# Fitting a minibinder to a Bacillales SCP2 domain

An exposed hydrophobic patch poses a double problem for a binder. Its nonpolar side chains must be covered by something of matching shape, and any polar group covered along with them needs a partner to replace the water it loses. The site here, on an SCP2 domain-containing protein from Bacillales, mixes phenylalanine, methionine, leucine and isoleucine with threonines, lysines and accessible backbone. The binder is a 68-residue minibinder that meets it mainly with two helices.

Target sequence: MKKTTEVSVQELFAEVERLMNEDPAPYQELDVVYQFELKGEEEGTYQLKLSQGKARVKDQPIEEADCRLQMKVTDFKKLITGQLKGTTAFMLGKLKVKGNIGLALKLDQLLEYYAVD

Starting binder: DIDLDALGRVFRREFYAFLANVRNDDSLSRAEQERHMDQGRRAYAGFLRFIPRQQREQRARRARRALQ

This is the structural model for those sequences.
Amino acid sequence: MKKTTEVSVQELFAEVERLMNEDPAPYQELDVVYQFELKGEEEGTYQLKLSQGKARVKDQPIEEADCRLQMKVTDFKKLITGQLKGTTAFMLGKLKVKGNIGLALKLDQLLEYYAVD
Amino acid sequence: DIDLDALGRVFRREFYAFLANVRNDDSLSRAEQERHMDQGRRAYAGFLRFIPRQQREQRARRARRALQ
């Protein structure tokens, strides 16, 4: 079966990383570490570092995060594929933000720009 | 580094759009619409509590200056 619902968290992060590195302009001036604390099936902690026009994803917390995002894996997959807006997720309590909430809003804009298919 | 005023304005627009979308969603019962709108209002109030006080004070100062 070739269903997109079978795409792993790691595959989605790899595709976002690829897209961001293809076109760094929207985040070129950022120096930020986002941490995704994903719960449920495929749970794990991931970091997305945006610095010097480069995007790097790590599958473990190796740096201090400026913004920590907590959500279920199922909601994360909807978020990264453009099926759920971050602001909606926040309003419905599906996304919790620790740290700089302004950076979370910026990330939501970036993910809409780089929406994974 | 991040323009918090601009991002605050974006979030406020998204909040009102959320309320309008819920209110106009005929697939939801009236009770369901009220629940979703209440969830959104609570989340927005929570957002406002975490916006730095300086941003709110900055807006108040700008409004005062505009009246002079």
């Amino acid at each position: 079966m070739k269903k997109t619902t079978e795409v792993s968290v790691q595959e989605l992060f790899a595709e976002v990383e690829r897209l961001m590195n293809e076109d760094p302009a929207p985040y070129q001036e950022l120096d930020v570490v986002y941490q995704f604390e994903l719960k449920g099936e495929e749970e794990g902690t991931y970091q997305l570092k945006l610095s010097q026009g480069k995007a790097r994803v790590k599958d473990q917390p190796i740096e201090e995060a400026d913004c920590r995002l907590q959500m279920k894996v199922t909601d994360f997959k909807k978020l990264i594929t453009g099926q759920l807006k971050g602001t909606t997720a926040f309003m419905l309590g599906k996304l919790k933000v620790k740290g700089n909430i302004g950076l979370a809003l910026k990330l939501d804009q970036l993910l809409e720009y780089y929406a994974v298919d | 580094d991040i323009d918090l005023d601009a991002l605050g304005r974006v979030f406020r627009r998204e909040f009102y759009a959320f309320l309008a979308n819920v209110r106009n969603d005929d697939s939801l019962s009236r009770a369901e619409q009220e629940r979703h709108m209440d969830q959104g209002r609570r989340a927005y109030a929570g957002f406002l509590r975490f916006i730095p006080r300086q941003q709110r004070e900055q807006r108040a100062r700008r409004a005062r200056r505009a009246l002079q």

All structures and binding outcomes here are predicted by computer, and none is measured. Each mutant is made from the working design, meaning the best so far, and is compared with it. Residues named below belong to the target if numbered 85 or higher, and otherwise to the binder.

## Along helix 2

The first mutant carries Ala43Ser and Phe50Val, which together are predicted to leave the binder gripping the target more tightly. In helix 2, Ala43 rests against target Phe90 and Met91. Serine keeps that packing and adds hydrogen bonds to the backbone of those residues. Phe50 has no lasting contact with the target, and Val50 only grazes Ile101. A small hydroxyl that satisfies covered backbone is a plausible source of the gain, although the changes are not tested separately. Both enter the working design.

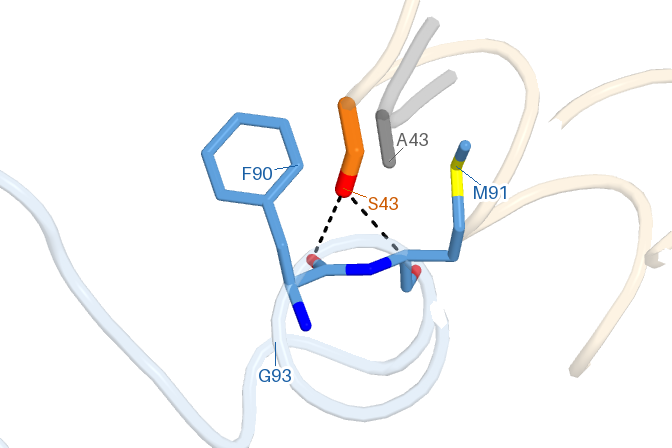
Ala43Ser beside target Phe90, Met91 and Gly93, with the old side chain in gray, the new one in orange and the target's residues in blue. Only one of the repeated predictions is pictured each time, with dashes for its possible hydrogen bonds; a bond that most other predictions lack is treated as absent in the text.

With His36Ile, Gln54Thr and Arg61Ser, the predicted hold on the target is about unchanged. His36 lies against target Leu92, which isoleucine only brushes. Gln54 hydrogen-bonds to the backbone of Gly99 and Ile101 and leans on Asn100, whereas the shorter threonine just reaches Asn100. Position 61 stays off the target either way. Binder Ile2 picks up a contact with Gly102, which may offset some of the losses. The working design stays as it is.

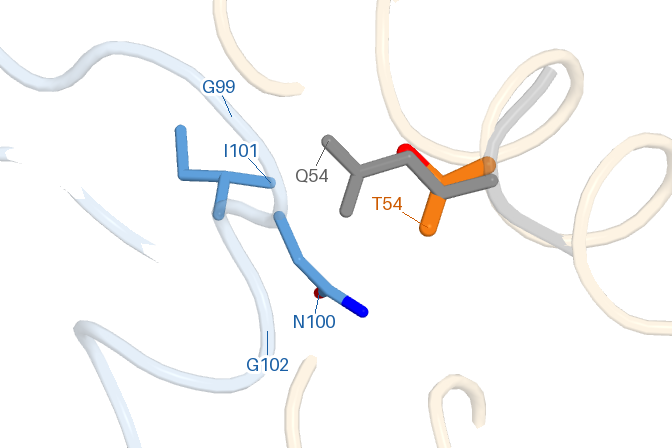
Gln54Thr with target Gly99, Asn100, Ile101 and Gly102.

## Around target Lys85, Met91 and Leu92

Phe18Tyr makes for a weaker binder in the prediction. Phe18, on helix 1, covers target Thr88, Met91 and Leu92, and with tyrosine there the binder cannot be placed reliably. The only chemical difference is a hydroxyl at the tip of the ring, so this spot may lack either the room or a hydrogen-bond partner for it. Phe18 stays.

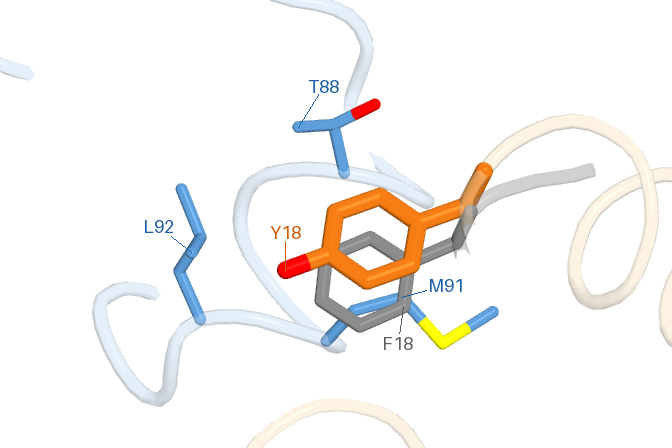
Phe18Tyr with target Thr88, Met91 and Leu92.

Glu14Met, His36Leu and Gln54Ser are expected to leave the binder attached far less tightly. In the working design, Glu14 forms a salt bridge with target Lys85 and rests on Thr87, His36 meets Leu92, and Gln54 bonds to the target backbone. The mutant has no dependable bound arrangement to inspect. Methionine cannot supply the charge that pairs with Lys85, and since positions 36 and 54 have tolerated other replacements, suspicion falls on Glu14Met without being confirmed. None of the changes is kept.

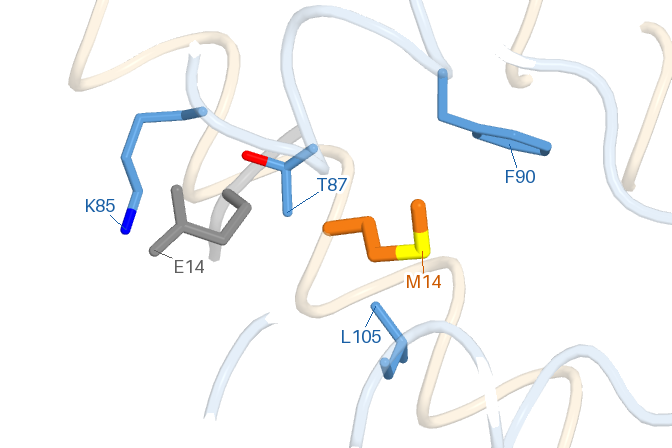
Glu14Met with target Lys85, Thr87, Phe90 and Leu105.

With Gly40Glu, the computed hold loosens sharply. Gly40 brings helix 2 close enough to target Met91 for a hydrogen bond between the two backbones. Glutamate puts a long, charged side chain where there was only a hydrogen, and the placement of the binder becomes uncertain. The likely reading is that such a close approach leaves no space for it, and glycine is retained.

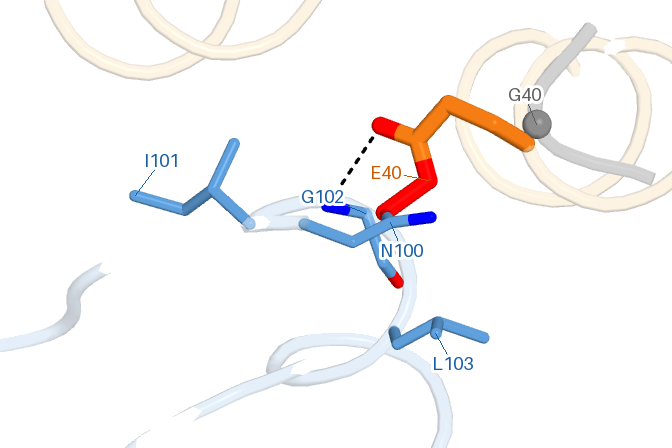
Gly40Glu, with the old binder laid onto the new pose and target Asn100, Ile101, Gly102 and Leu103 drawn.

## The surface around target Phe90 and Leu105

Gln39Val with Phe47Trp gives a binder predicted to be weaker. On helix 2, Gln39 lies against target Leu92 and Phe47 against Ile101 and Leu105. The new contacts cannot be read with any confidence. Valine is shorter than glutamine and less suited to a helix, while tryptophan is bulkier than phenylalanine, so either could disturb the fit. Both are set aside.

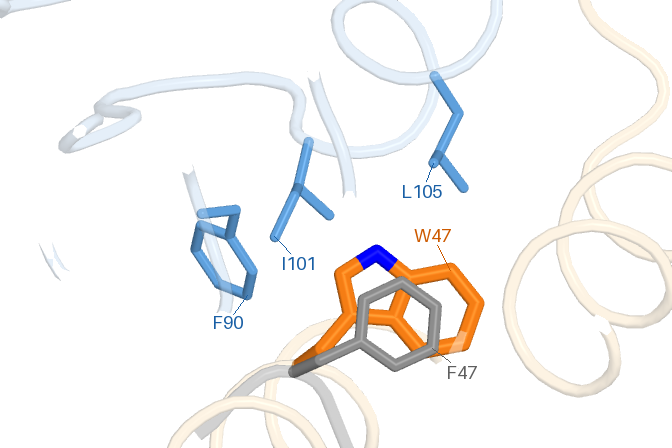
Phe47Trp with target Phe90, Ile101 and Leu105.

Phe11Asn and Phe18Gln leave the modelled binder holding the target far less tightly. Phe11 spans target Thr87, Phe90, Met91 and Leu105, and Phe18 extends that cover to Thr88 and Leu92. With amides in place of both rings, no convincing complex emerges. Amides are costly to take out of water and probably make poor partners for this largely nonpolar surface, though the share of each change is unknown. The mutant is dropped.

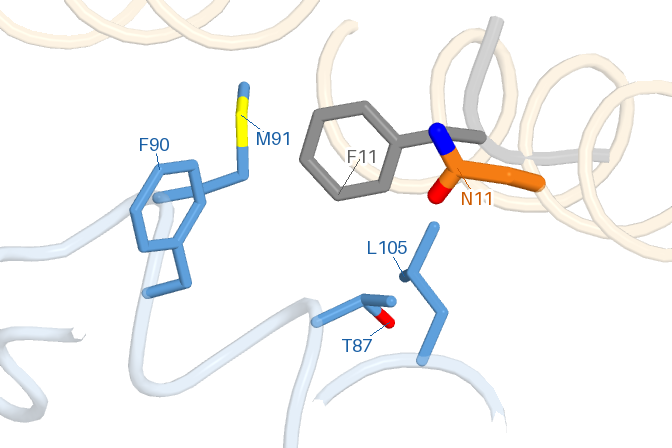
Phe11Asn with target Thr87, Phe90, Met91 and Leu105.

With Leu7Tyr, Phe18Ile and Ser43Leu, the predicted grip slackens greatly. Beforehand, Leu7 touches target Leu105, Phe18 covers the patch around Met91, and Ser43 bonds to the backbone of Phe90 and Met91. Afterward, the binding geometry is too uncertain to describe. A leucine side chain at 43 cannot make hydrogen bonds, isoleucine at 18 lacks the reach of a ring, and tyrosine at 7 adds bulk. Any of these may contribute, and none goes forward.

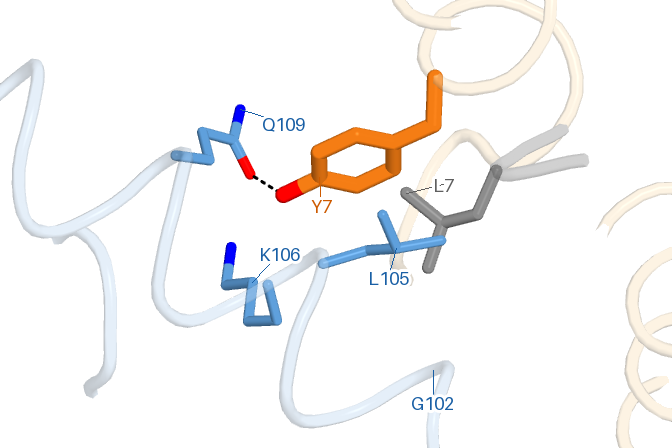
Leu7Tyr with target Gly102, Leu105, Lys106 and Gln109.

Leu7Asp, Ser43Arg and Phe47Leu yield what is computed to be a roughly equal binder. Asp7 only skims target Gly102 and Leu105, and Leu47 keeps Ile101 but gives up Leu105. Arg43 hydrogen-bonds to the backbone of Phe90 and Leu95, where serine used Phe90 and Met91, and it lies across Phe90, Met91 and Gly93. Position 43 can therefore accommodate a long, flexible donor, whose contacts may make up for thinner packing elsewhere. The working design is not replaced.

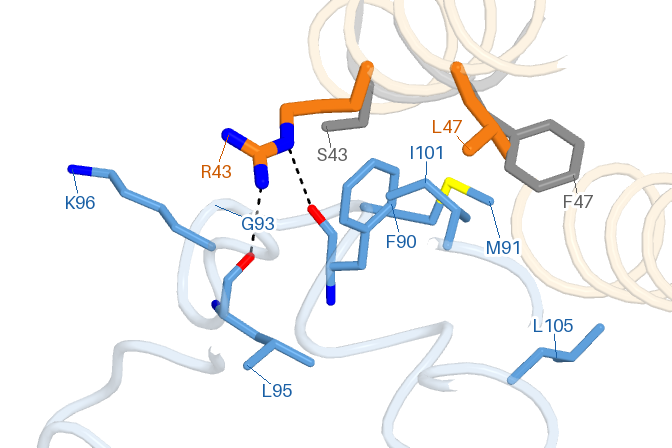
Ser43Arg and Phe47Leu with target residues including Phe90, Met91, Gly93, Leu95, Ile101 and Leu105.

## Across the site, from target Ile101 to Thr87

Ile51Leu is predicted to leave the binder bound more tightly. Ile51, on helix 2, sits against target Ile101, while leucine makes only glancing contact with it, so the contacts do not explain the gain. Leucine's greater preference for helices is one possible reason. The change is carried forward.

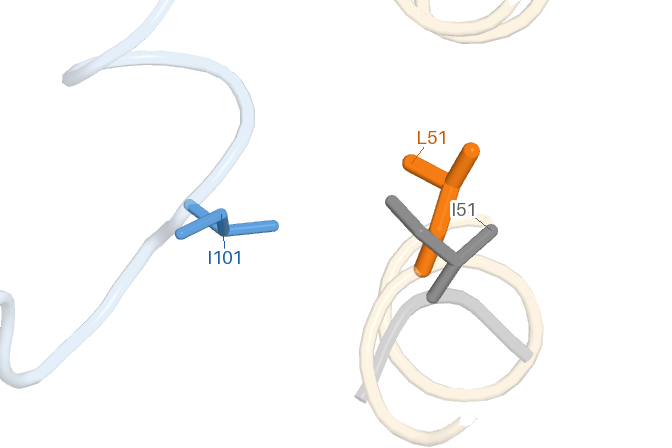
Ile51Leu with target Ile101.

With Phe11Met, the modelled hold tightens. The ring reaches target Thr87, Phe90, Met91 and Leu105, whereas methionine settles on Phe90 alone. Elsewhere, binder Leu7 and Leu51 now pack against Ile101 and Gln39 against Gly93, while Leu7 leaves Gly102 and Gln54 leaves Asn100. A flexible side chain that is still nonpolar may let the helices seat better, even though it touches less of the target itself. Met11 joins the working design.

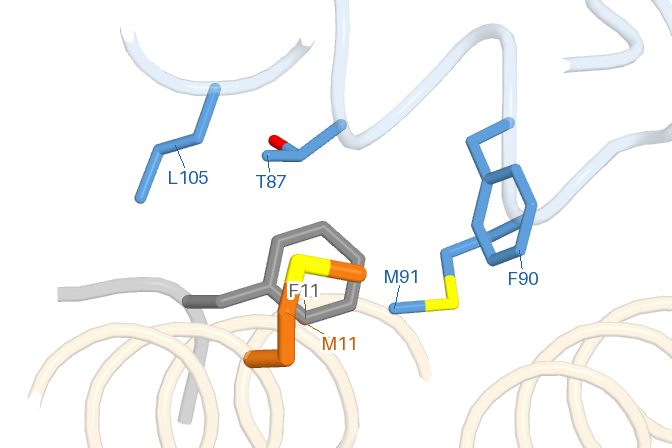
Phe11Met with target Thr87, Phe90, Met91 and Leu105.

Phe18Leu with Gln54Thr leaves a much weaker binder by prediction. Leu18 keeps target Met91 and Leu92 but loses Thr88. Thr54 forfeits the backbone hydrogen bonds to Gly99 and Ile101 and only grazes Asn100 and Ile101. Binder Leu51 also comes off Ile101, while Tyr44 gains Met91. Gln54Thr was part of an earlier neutral mutant, which points toward the missing ring at 18, but the surrounding sequence now differs. Neither change is adopted.

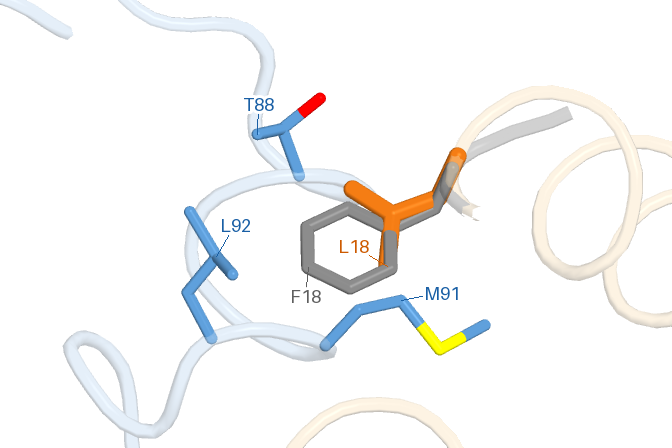
Phe18Leu with target Thr88, Met91 and Leu92.

## Around target Gly99 and Ile101

Leu4Phe, Phe47Thr and Gln54Glu are computed to leave the binder clinging far less tightly. Leu4 has only a faint contact with target Gly102, and phenylalanine has none that persists. Phe47 by now rests on Phe90 and Ile101, which the small threonine scarcely reaches. Glu54 loses the hydrogen bonds to Gly99 and Ile101, plausibly because a carboxylate, unlike an amide, cannot donate to a backbone carbonyl. The losses at 47 and 54 look the most relevant, and the mutant is discarded.

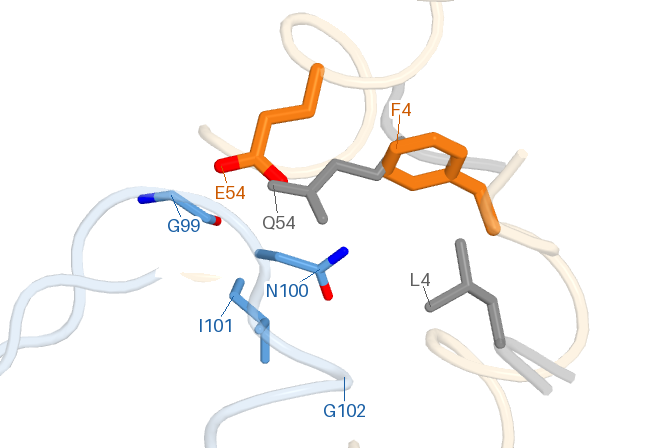
Gln54Glu and Leu4Phe with target Gly99, Asn100, Ile101 and Gly102.

With Leu4Arg and Leu51Val, the expected hold loosens. Arg4 lacks even leucine's light touch on target Gly102, and Val51 no longer reaches Ile101. Binder Ile2 also loses Gly102 and Leu103, and Gln39 loses Gly93. Valine may be too short at 51, or arginine may unsettle the nearby N-terminal loop. Both leucines stay.

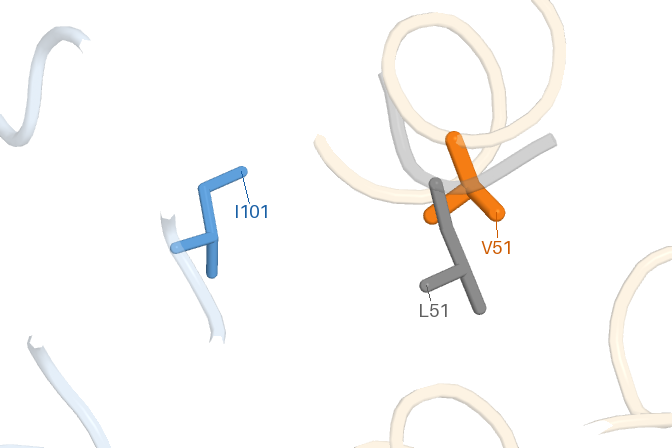
Leu51Val with target Ile101.

Phe47Trp, this time alone, makes the design a far weaker predicted binder. Tryptophan meets target Phe90 and Ile101 just as phenylalanine does, and the only contact lost is between binder Gln39 and Gly93. That hardly accounts for so large a drop, though the bigger ring may strain the fit of helix 2. Phe47 is retained.

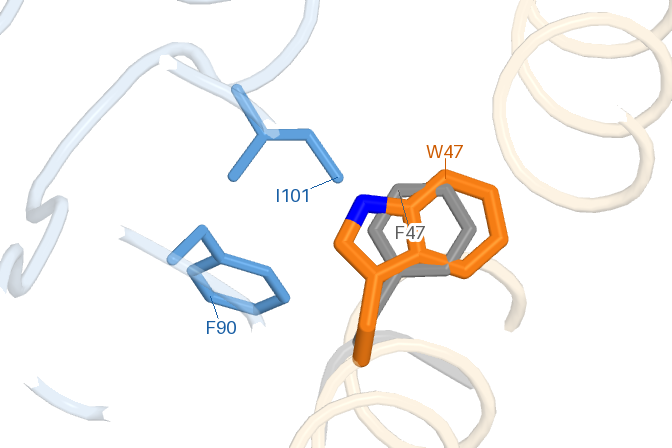
Phe47Trp with target Phe90 and Ile101.

Gln54Tyr is predicted to leave the binder fastened less tightly. Tyrosine keeps the hydrogen bond to the backbone of target Gly99 and still lies on Ile101, but no longer bonds to the Ile101 backbone. Binder Val50 and Leu51 both lose their packing on Ile101. The rigid ring seems to replace the amide only in part while displacing its neighbors, and Gln54 stays.

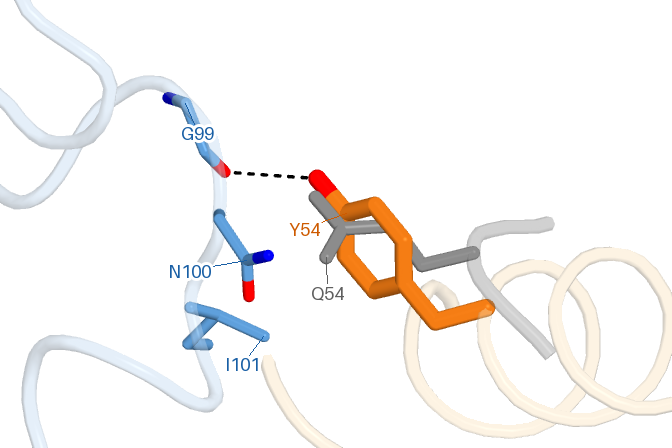
Gln54Tyr with target Gly99, Asn100 and Ile101.

## The binder's N-terminal loop and helix 1

With Ile2Leu, Leu4Ile and Phe15Asp, the computed hold becomes much looser. In the working design, Ile2 lies on target Gly102 and Leu103, Leu4 brushes Gly102, and Phe15 rests on Met91. No trustworthy placement is found for the mutant. The first two changes are conservative, so a charge in place of a ring beside Met91 is the likeliest cause, although it is not isolated. None is kept.

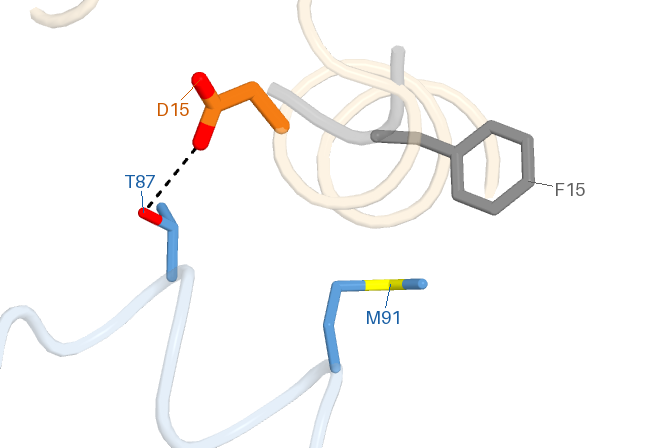
Phe15Asp with target Thr87 and Met91.

Ile2Phe, Leu7Val and Val10Phe produce a binder predicted to be stronger. Phe2 keeps target Gly102 and Leu103 and extends to Lys106. Val7 holds Ile101 and Leu105, as leucine does, and Phe10 adds Thr87 to valine's contact with Leu105. Binder Met11 also gains Leu105, while Val50 slips off Ile101. The new rings plausibly cover more of the site's edge, but the gain belongs to the set, and all three changes are carried forward.

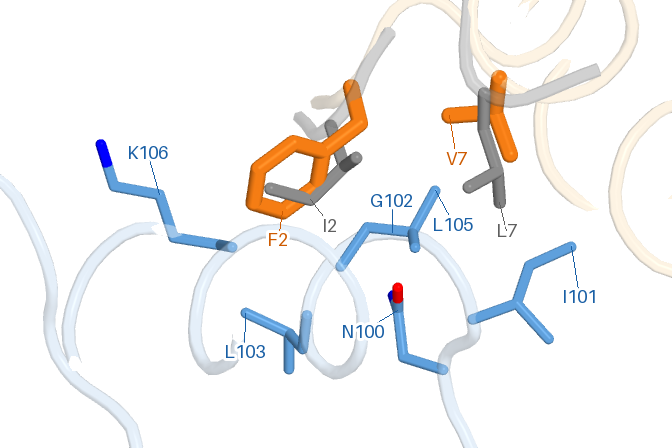
Ile2Phe and Leu7Val with target residues including Ile101, Gly102, Leu103, Leu105 and Lys106.

## The whole interface

The best design of the series carries Ile2Phe, Leu7Val, Val10Phe, Phe11Met, Ala43Ser, Phe50Val and Ile51Leu. It is predicted to bind far better than the start, and its interface is modelled with confidence.

Final binder: DFDLDAVGRFMRREFYAFLANVRNDDSLSRAEQERHMDQGRRSYAGFLRVLPRQQREQRARRARRALQ

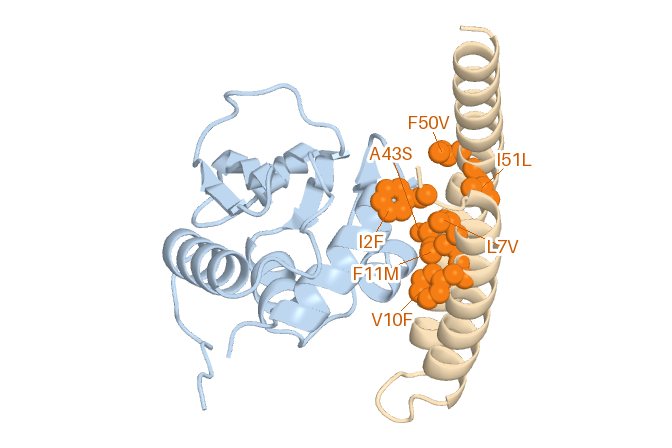
The whole final complex, with the target in pale blue, the binder in pale orange and the side chains that differ from the start as orange spheres.

The predictions favor a fitted nonpolar cover over target Phe90, Met91, Leu92, Ile101 and Leu105. Binder Phe15 and Phe18 lie on Met91, Phe47 spans Phe90 and Ile101, and Leu51 adds to the cover of Ile101. Val7, Phe10 and Met11 gather around Leu105, with Phe2 reaching Leu103 and Lys106. Shape appears to count for more than bulk: methionine is preferred to phenylalanine at 11, leucine to isoleucine at 51, and phenylalanine to tyrosine at 18 and to tryptophan at 47.

Around that cover, the favored design gives polar groups specific partners. Glu14 pairs with target Lys85, and Gly40 allows a backbone hydrogen bond with Met91. Position 43 suits a donor to the backbone around Phe90, either serine or, in one combination, arginine. Glutamine at 54 bonds to the backbone of Gly99 and Ile101, although one mutant does without it at no evident cost.

The clearest things to avoid, by these predictions, are glutamate at 40, tryptophan at 47 and tyrosine at 18. Mutants with several changes also argue, less directly, against polar or charged side chains at 11, 15 and 18, against trading the ring at 18 for an aliphatic group, and against removing the acid at 14.